Client: The most distinctive residue at this site on the target, a DUF3010 family protein from Bacteroidota, is a phenylalanine on a loop, next to a methionine.
The target sequence, possibly a single domain, is: MKVIAIDINGSRVIFYAVERLADGSFANITGGFKSITVKDDYDNEEIREFQSTVHSFFDNLNPDRIGVIKRMTKGMFAASPVSFKLEGLIQCYKNRDIEFISPVTLTAHFKKNAFTLAPQFNYQTDAARLAQYLFS
My starting minibinder, 74 residues long, is: DPFAERVSKQLIKAKSKEEIARILDGYDVPEGQRVLDWHLENYAPKSEELAGLAKFIRRVIDKKEEREEREANQ

Predicted complex (target, then binder):
């Protein structure tokens, strides 16, 4: 079973991909595709390249589940407009539905369950938490 | 952890992201991590807004850690 977890921070999209092996252990299959930052979301070619690159990454891994951490649309901690533009481009992936998981759901889950994955970089921690949740 | 609890409560009462960042700037990375852990355990499950605060705290701490790592490699 393979999952891709996605954490969107402004114009930076962070990926963490995990495979559950036959022996029950987890392998990090993200490879070098750890994050993408969109520099100019008014550049049509950059936006098309972002969509194509992300959708190809999904196709290449052929995951069983793809999840995105939901973000707030209002309030002090509302996500930026560019982040929702990037989310929409991810959501347009036609070969598998994208699941949207709230941070409250993740926090409640990990109050009862130990977080056992070990992401290589601290910025991947939230995506890795979602990845582990998707196997539950 | 009375320290982490006190600071987490202070952050909840802050009126802006700038105030939150200013408060956190006064602590080192391990101290900030203790505050984040407390907030994640005790406040983030209660609402989307408190979970949003947790994400912002993590972002501030991660940036400080990345900066310190670069300076240590000079």
């Amino acid at each position: 079973m393979k999952v891709i977890a996605i954490d969107i921070n402004g114009s930076r999209v962070i990926f963490y991909a995990v495979e559950r092996l036959a022996d029950g252990s987890f392998a990090n299959i993200t490879g070098g595709f750890k994050s993408i930052t969109v520099k100019d979301d008014y550049d049509n070619e950059e936006i098309r390249e972002f969509q194509s690159t992300v959708h190809s990454f999904f196709d290449n891994l052929n995951p069983d589940r793809i999840g995105v951490i939901k973000r707030m649309t209002k309030g002090m901690f509302a996500a930026s407009p560019v982040s929702f533009k990037l989310e929409g481009l991810i959501q347009c992936y036609k070969n598998r539905d994208i699941e949207f998981i709230s941070p409250v759901t993740l926090t409640a889950h990990f109050k009862k369950n130990a977080f056992t994955l070990a992401p290589q970089f601290n910025y991947q921690t939230d995506a890795a938490r979602l990845a582990q949740y998707l196997f539950s | 952890d009375p320290f982490a609890e006190r600071v987490s409560k202070q952050l909840i009462k802050a009126k802006s992201k700038e105030e939150i960042a200013r408060i956190l700037d006064g602590y080192d990375v391990p101290e900030g991590q203790r505050v984040l852990d407390w907030h994640l355990e005790n406040y983030a499950p209660k609402s989307e807004e408190l979970a949003g605060l947790a994400k912002f705290i993590r972002r501030v701490i991660d940036k400080k850690e990345e900066r310190e790592e670069r300076e240590a490699n000079q």

Consultant: All the structures and binding verdicts here come from computation, not measurement. Each mutant is compared with the template, meaning the best design so far. The starting design has no reliable modelled position on the target.

Client: What does Asp62Asn do, in the binder's fourth helix?

Consultant: Without a settled complex, Asp62 has no known partners. Removing its charge is predicted to be tolerated, with no real gain. The placement stays uncertain and the template stands.

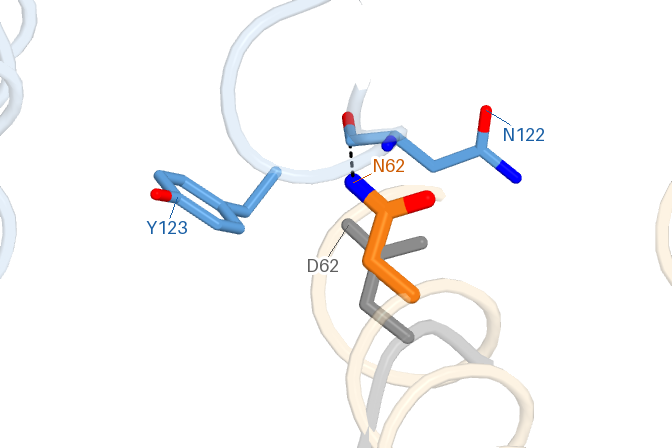
Asp62Asn near target Asn122 and Tyr123, with the old side chain gray, the new one orange and target residues blue. These views use one predicted model apiece and draw its polar contacts as dashes; a bond that most other predictions lack is treated as absent in the text.

Client: And Lys17Met, in the second helix?

Consultant: Lys17 also has no dependable contacts. This mutant is predicted to bind worse and is dropped. Neither version docks convincingly, so the contacts offer no explanation.

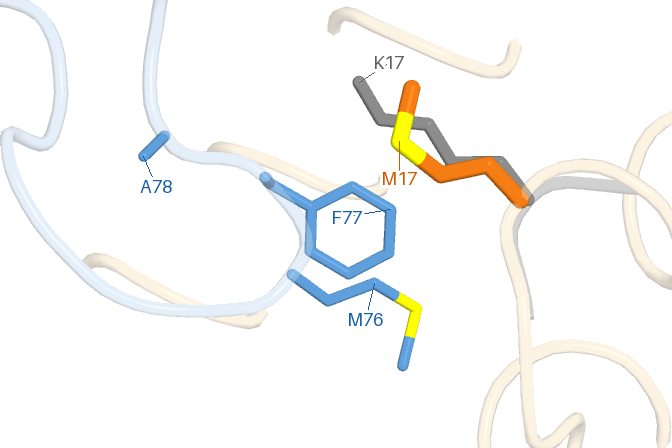
Lys17Met near target Met76, Phe77 and Ala78.

Client: How about Ser47Thr together with Asp62Glu?

Consultant: Ser47 lies in the loop before the fourth helix, and neither residue has an assignable partner. The predicted effect of this conservative pair is neutral. Docking remains unresolved, and neither is kept.

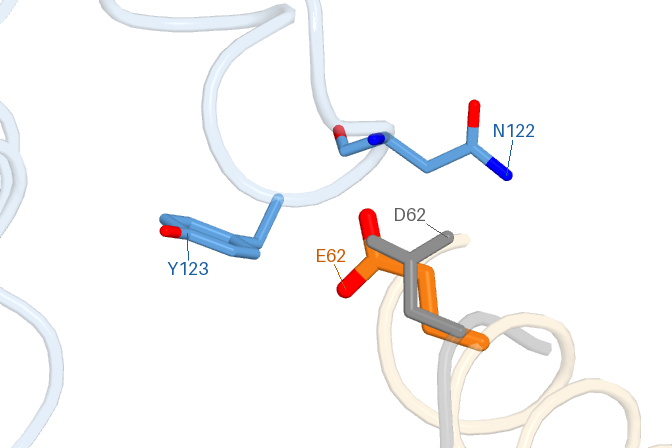
Asp62Glu near target Asn122 and Tyr123.

Client: What about Leu40Phe with Glu48Val?

Consultant: These sit in the third and fourth helices, again without known contacts. Together they are predicted to be damaging. No trustworthy complex emerges, and the blame cannot be divided between them.

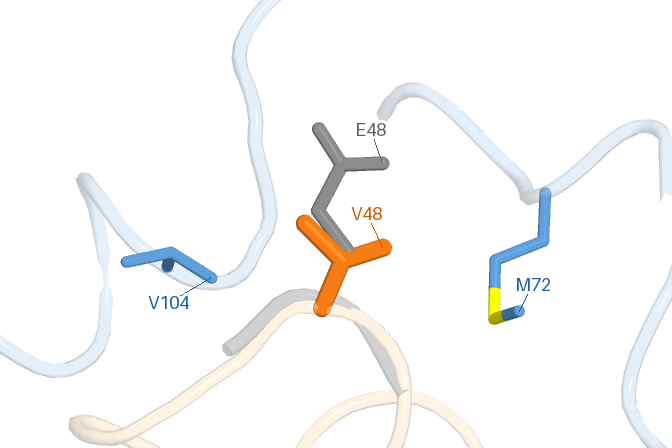
Glu48Val near target Met72 and Val104.

Client: And Leu40Ser alone?

Consultant: Leu40 still has no identifiable partner. The small polar replacement is predicted to be tolerated, but the binder remains unplaced and the template is unchanged.

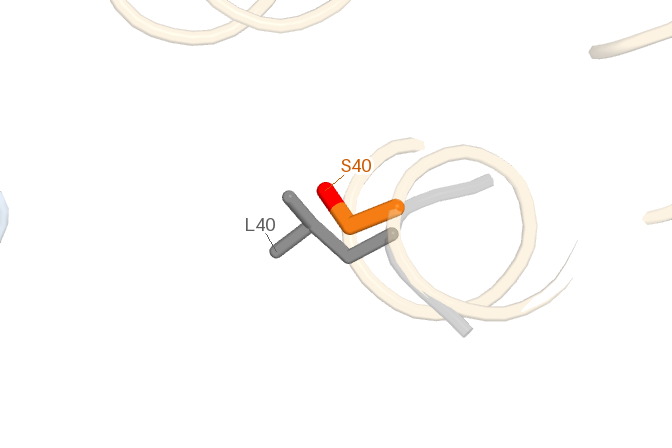
Leu40Ser, with no target residue close enough to draw.

Client: What happens with Arg59Tyr, in the fourth helix?

Consultant: What Arg59 touches is unclear at this stage. The predicted effect is negative, so arginine stays. With no credible complex, the cause is open.

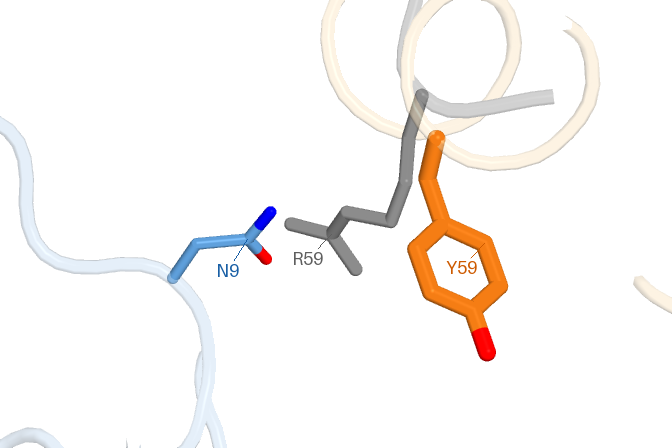
Arg59Tyr near target Asn9.

Client: And Lys55Arg, one turn earlier?

Consultant: Lys55 has no reliable contacts either. The substitution is predicted to be advantageous and enters the template. The binder now docks confidently, with Arg55 forming salt bridges to target Asp7 and Asp126 and resting against Pro103. Both side chains are positive, so the likely difference is that arginine's broad guanidinium group can span these carboxylates better than lysine's amine.

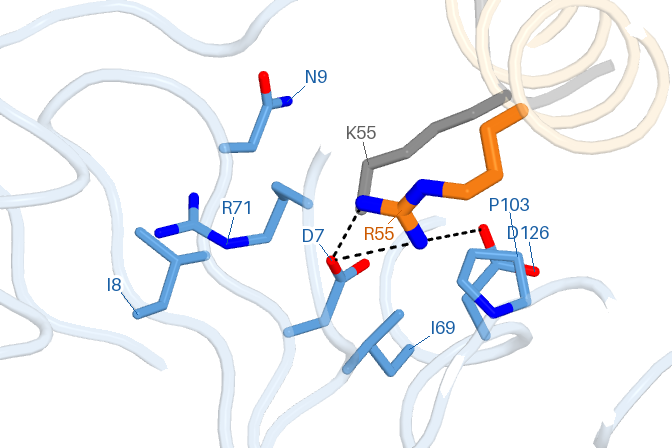
Lys55Arg among target Asp7, Ile8, Asn9, Ile69, Arg71, Pro103 and Asp126.

Client: What does Arg58Leu do on the same helix?

Consultant: Arg58 lies against target Thr125 and Asp126 and forms a salt bridge with the latter, although it is also near the positive Arg129. The mutant is predicted to bind far worse and is discarded. The confident docking disappears, suggesting that the bridge to Asp126 matters much more than any repulsion from Arg129.

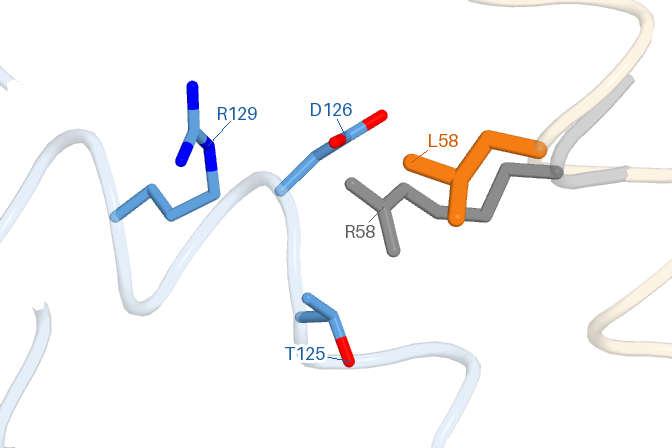
Arg58Leu near target Thr125, Asp126 and Arg129.

Client: How does Glu41Gln fare, in the third helix?

Consultant: Glu41 has a backbone hydrogen bond to target Lys111. The predicted effect is positive, and this becomes the template. Gln41 only grazes Lys111, while binder Glu48 gains a hydrogen bond to target Ser102. A small repositioning may be responsible, but the local contacts do not explain the gain.

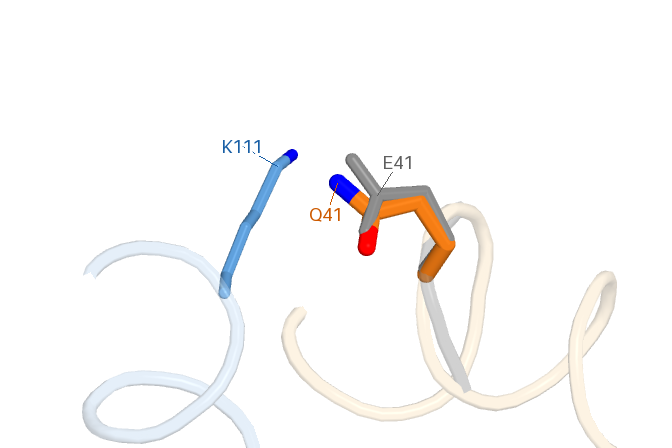
Glu41Gln near target Lys111.

Client: What about Pro45Asn with Lys46Glu, at the end of that helix?

Consultant: Pro45 rests on target Thr107, and Lys46 makes no persistent contact. The pair is predicted to bind better, and both carry forward. Asn45 reaches target Thr107, Ala108 and Lys111, binder Gln41 makes the backbone hydrogen bond to Lys111, and Glu46 stays free of steady contact. A closer fit along this target helix is plausible, though neither substitution can be credited alone.

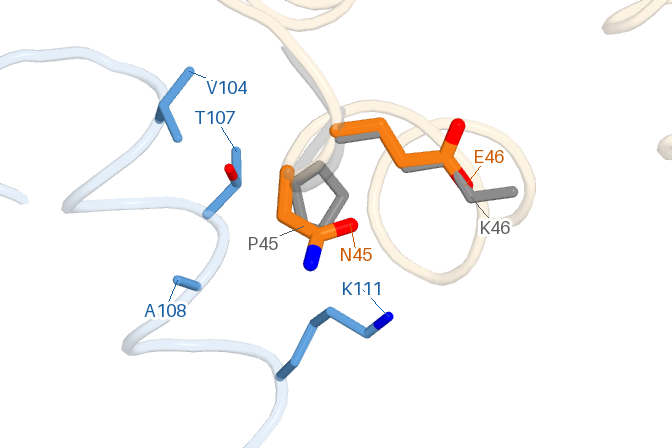
Pro45Asn and Lys46Glu near target Val104, Thr107, Ala108 and Lys111.

Client: And Arg55Trp?

Consultant: In this template Arg55 bridges target Asp7 and Asp126 and lies against Ile69 and Pro103. Tryptophan is predicted to be severely damaging and is rejected. It touches Pro103 and Asp126 but cannot form salt bridges. Binder Glu65 picks up target Asn122, but binder Ala44 loses its backbone hydrogen bond to Thr107, and binder Glu48 and Ala51 leave Val104. Bulk apparently cannot replace a well-placed charge.

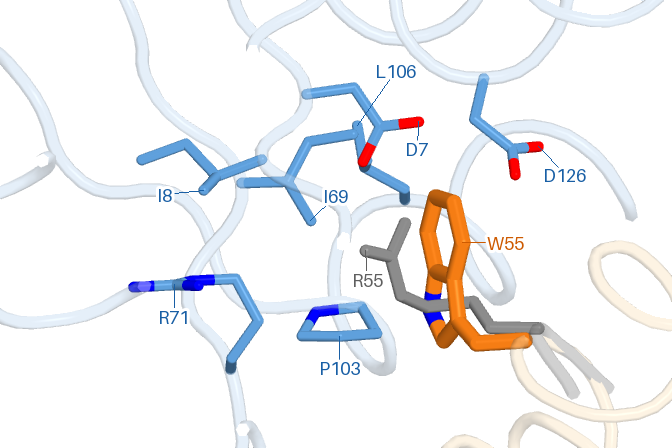
Arg55Trp among target Asp7, Ile8, Ile69, Arg71, Pro103, Leu106 and Asp126.

Client: What does Glu48Tyr do?

Consultant: Glu48 sits against target Val104. The predicted effect is strongly negative, so glutamate remains. Tyr48 touches target Met72, Ser102, Pro103 and Val104 and hydrogen bonds to Ser102. However, the Ala44 bond to Thr107 goes, as do binder Ala51's contact with Val104 and Arg55's with Ile69. The ring may win its local contacts by displacing the surrounding interface.

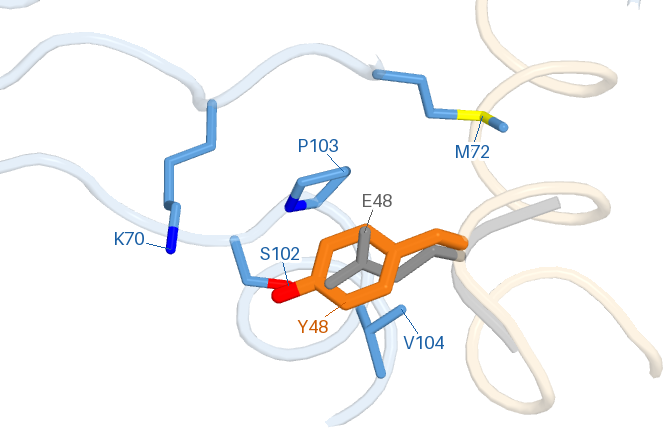
Glu48Tyr near target Lys70, Met72, Ser102, Pro103 and Val104.

Client: How about Arg59Ile?

Consultant: Arg59 now forms a salt bridge with target Asp7, hydrogen bonds to the Ile8 backbone and to Asn9, and packs against Asn9. This mutant is predicted to bind worse and is set aside. Ile59 keeps only the packing. Binder Asp62 and Glu65 gain contacts with target Tyr123 and Asn122, but those same Ala44, Ala51 and Arg55 contacts vanish. This polar strand probably needs a hydrogen bond donor with reach.

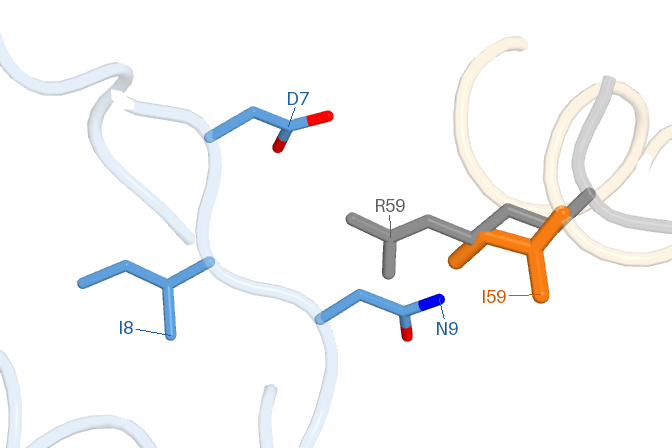
Arg59Ile near target Asp7, Ile8 and Asn9.

Client: And Arg59Phe?

Consultant: It replaces the same network with Asp7, Ile8 and Asn9, and is also predicted to be damaging, so arginine stays. Phe59 merely leans on Asn9, and the same neighboring contacts are lost. Given the earlier tyrosine result, even a ring with a hydroxyl seems a poor substitute for arginine's flexible, charged donor.

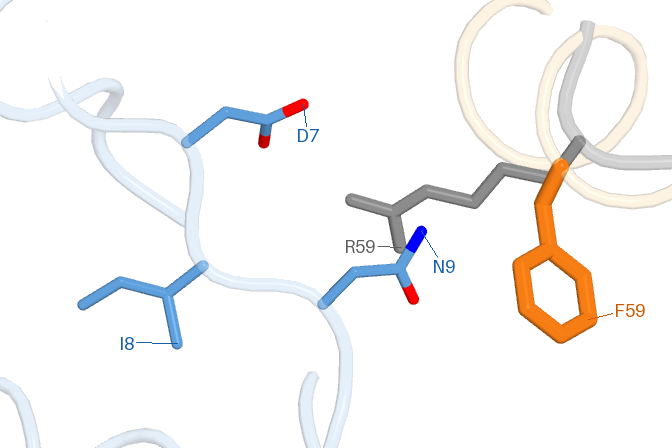
Arg59Phe near target Asp7, Ile8 and Asn9.

Client: What happens with Asp62Val?

Consultant: Asp62 just brushes target Asn122 and Tyr123. The mutant is predicted to bind far better and becomes the template. Val62 packs against both, binder Gln33 and Arg58 gain hydrogen bonds to Asn122, and Glu65 settles against it, although Arg59 loses its bridge to Asp7. A compact nonpolar group probably seats better by the tyrosine than a carboxylate does. Asparagine and glutamate brought no predicted gain here, but those mutants lacked a settled complex, and glutamate came with another substitution.

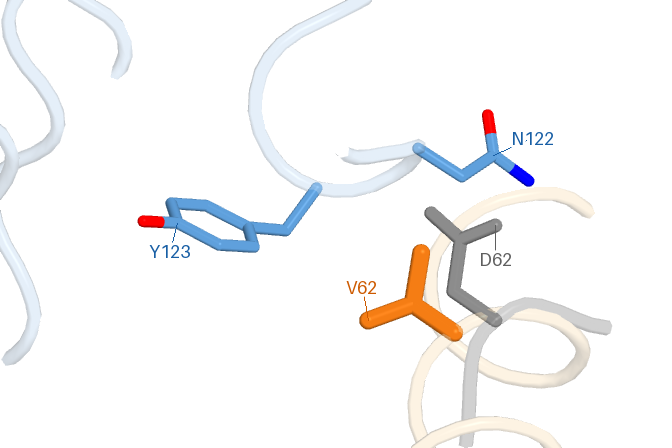
Asp62Val near target Asn122 and Tyr123.

Client: And Glu49Gln, early in the fourth helix?

Consultant: Glu49 rests against target Phe77, the loop phenylalanine. The substitution is predicted to be tolerated without improvement, so it is not kept. Gln49 makes the same contact, which suggests that shape matters more than charge here.

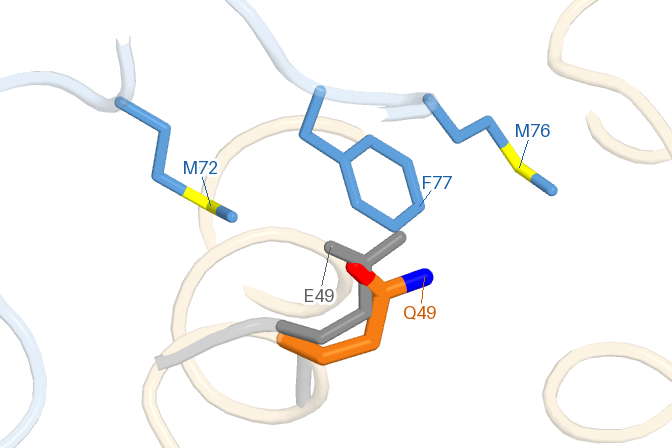
Glu49Gln near target Met72, Met76 and Phe77.

Client: Which design comes out best overall?

Consultant: The one carrying Glu41Gln, Pro45Asn, Lys46Glu, Lys55Arg and Asp62Val. It is predicted to bind far better than the start, with a confidently modelled interface.
Its sequence is: DPFAERVSKQLIKAKSKEEIARILDGYDVPEGQRVLDWHLQNYANESEELAGLARFIRRVIVKKEEREEREANQ

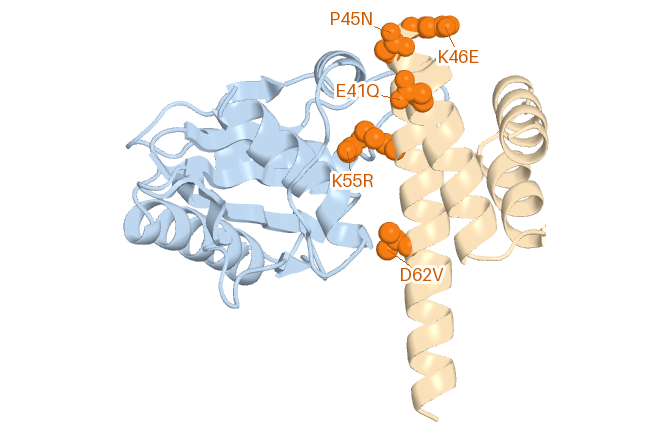
The final complex, with the target pale blue, the binder pale orange and side chains that differ from the start as orange spheres.

Client: So what does this target want from a binder?

Consultant: The predictions favor arginines along the fourth helix: binder Arg55 for target Asp7 and Asp126, Arg58 for Asp126 and Asn122, and Arg59 for Asn9. They also favor a compact hydrophobic residue at binder position 62, against target Asn122 and Tyr123. Gln41 and the Asn45 and Glu46 pair suit the end of the third helix, which meets target Thr107, Ala108 and Lys111.

In the final model, binder Lys17, Ile20, Glu49, Leu53 and Phe56 surround target Phe77, and binder Glu66 pairs with target Arg12, though most of these positions are untested. The predictions argue against replacing the arginines with hydrophobic or aromatic residues, putting methionine at binder position 17, or placing a bulky ring at position 48, where extra local contact comes at the expense of the wider fit.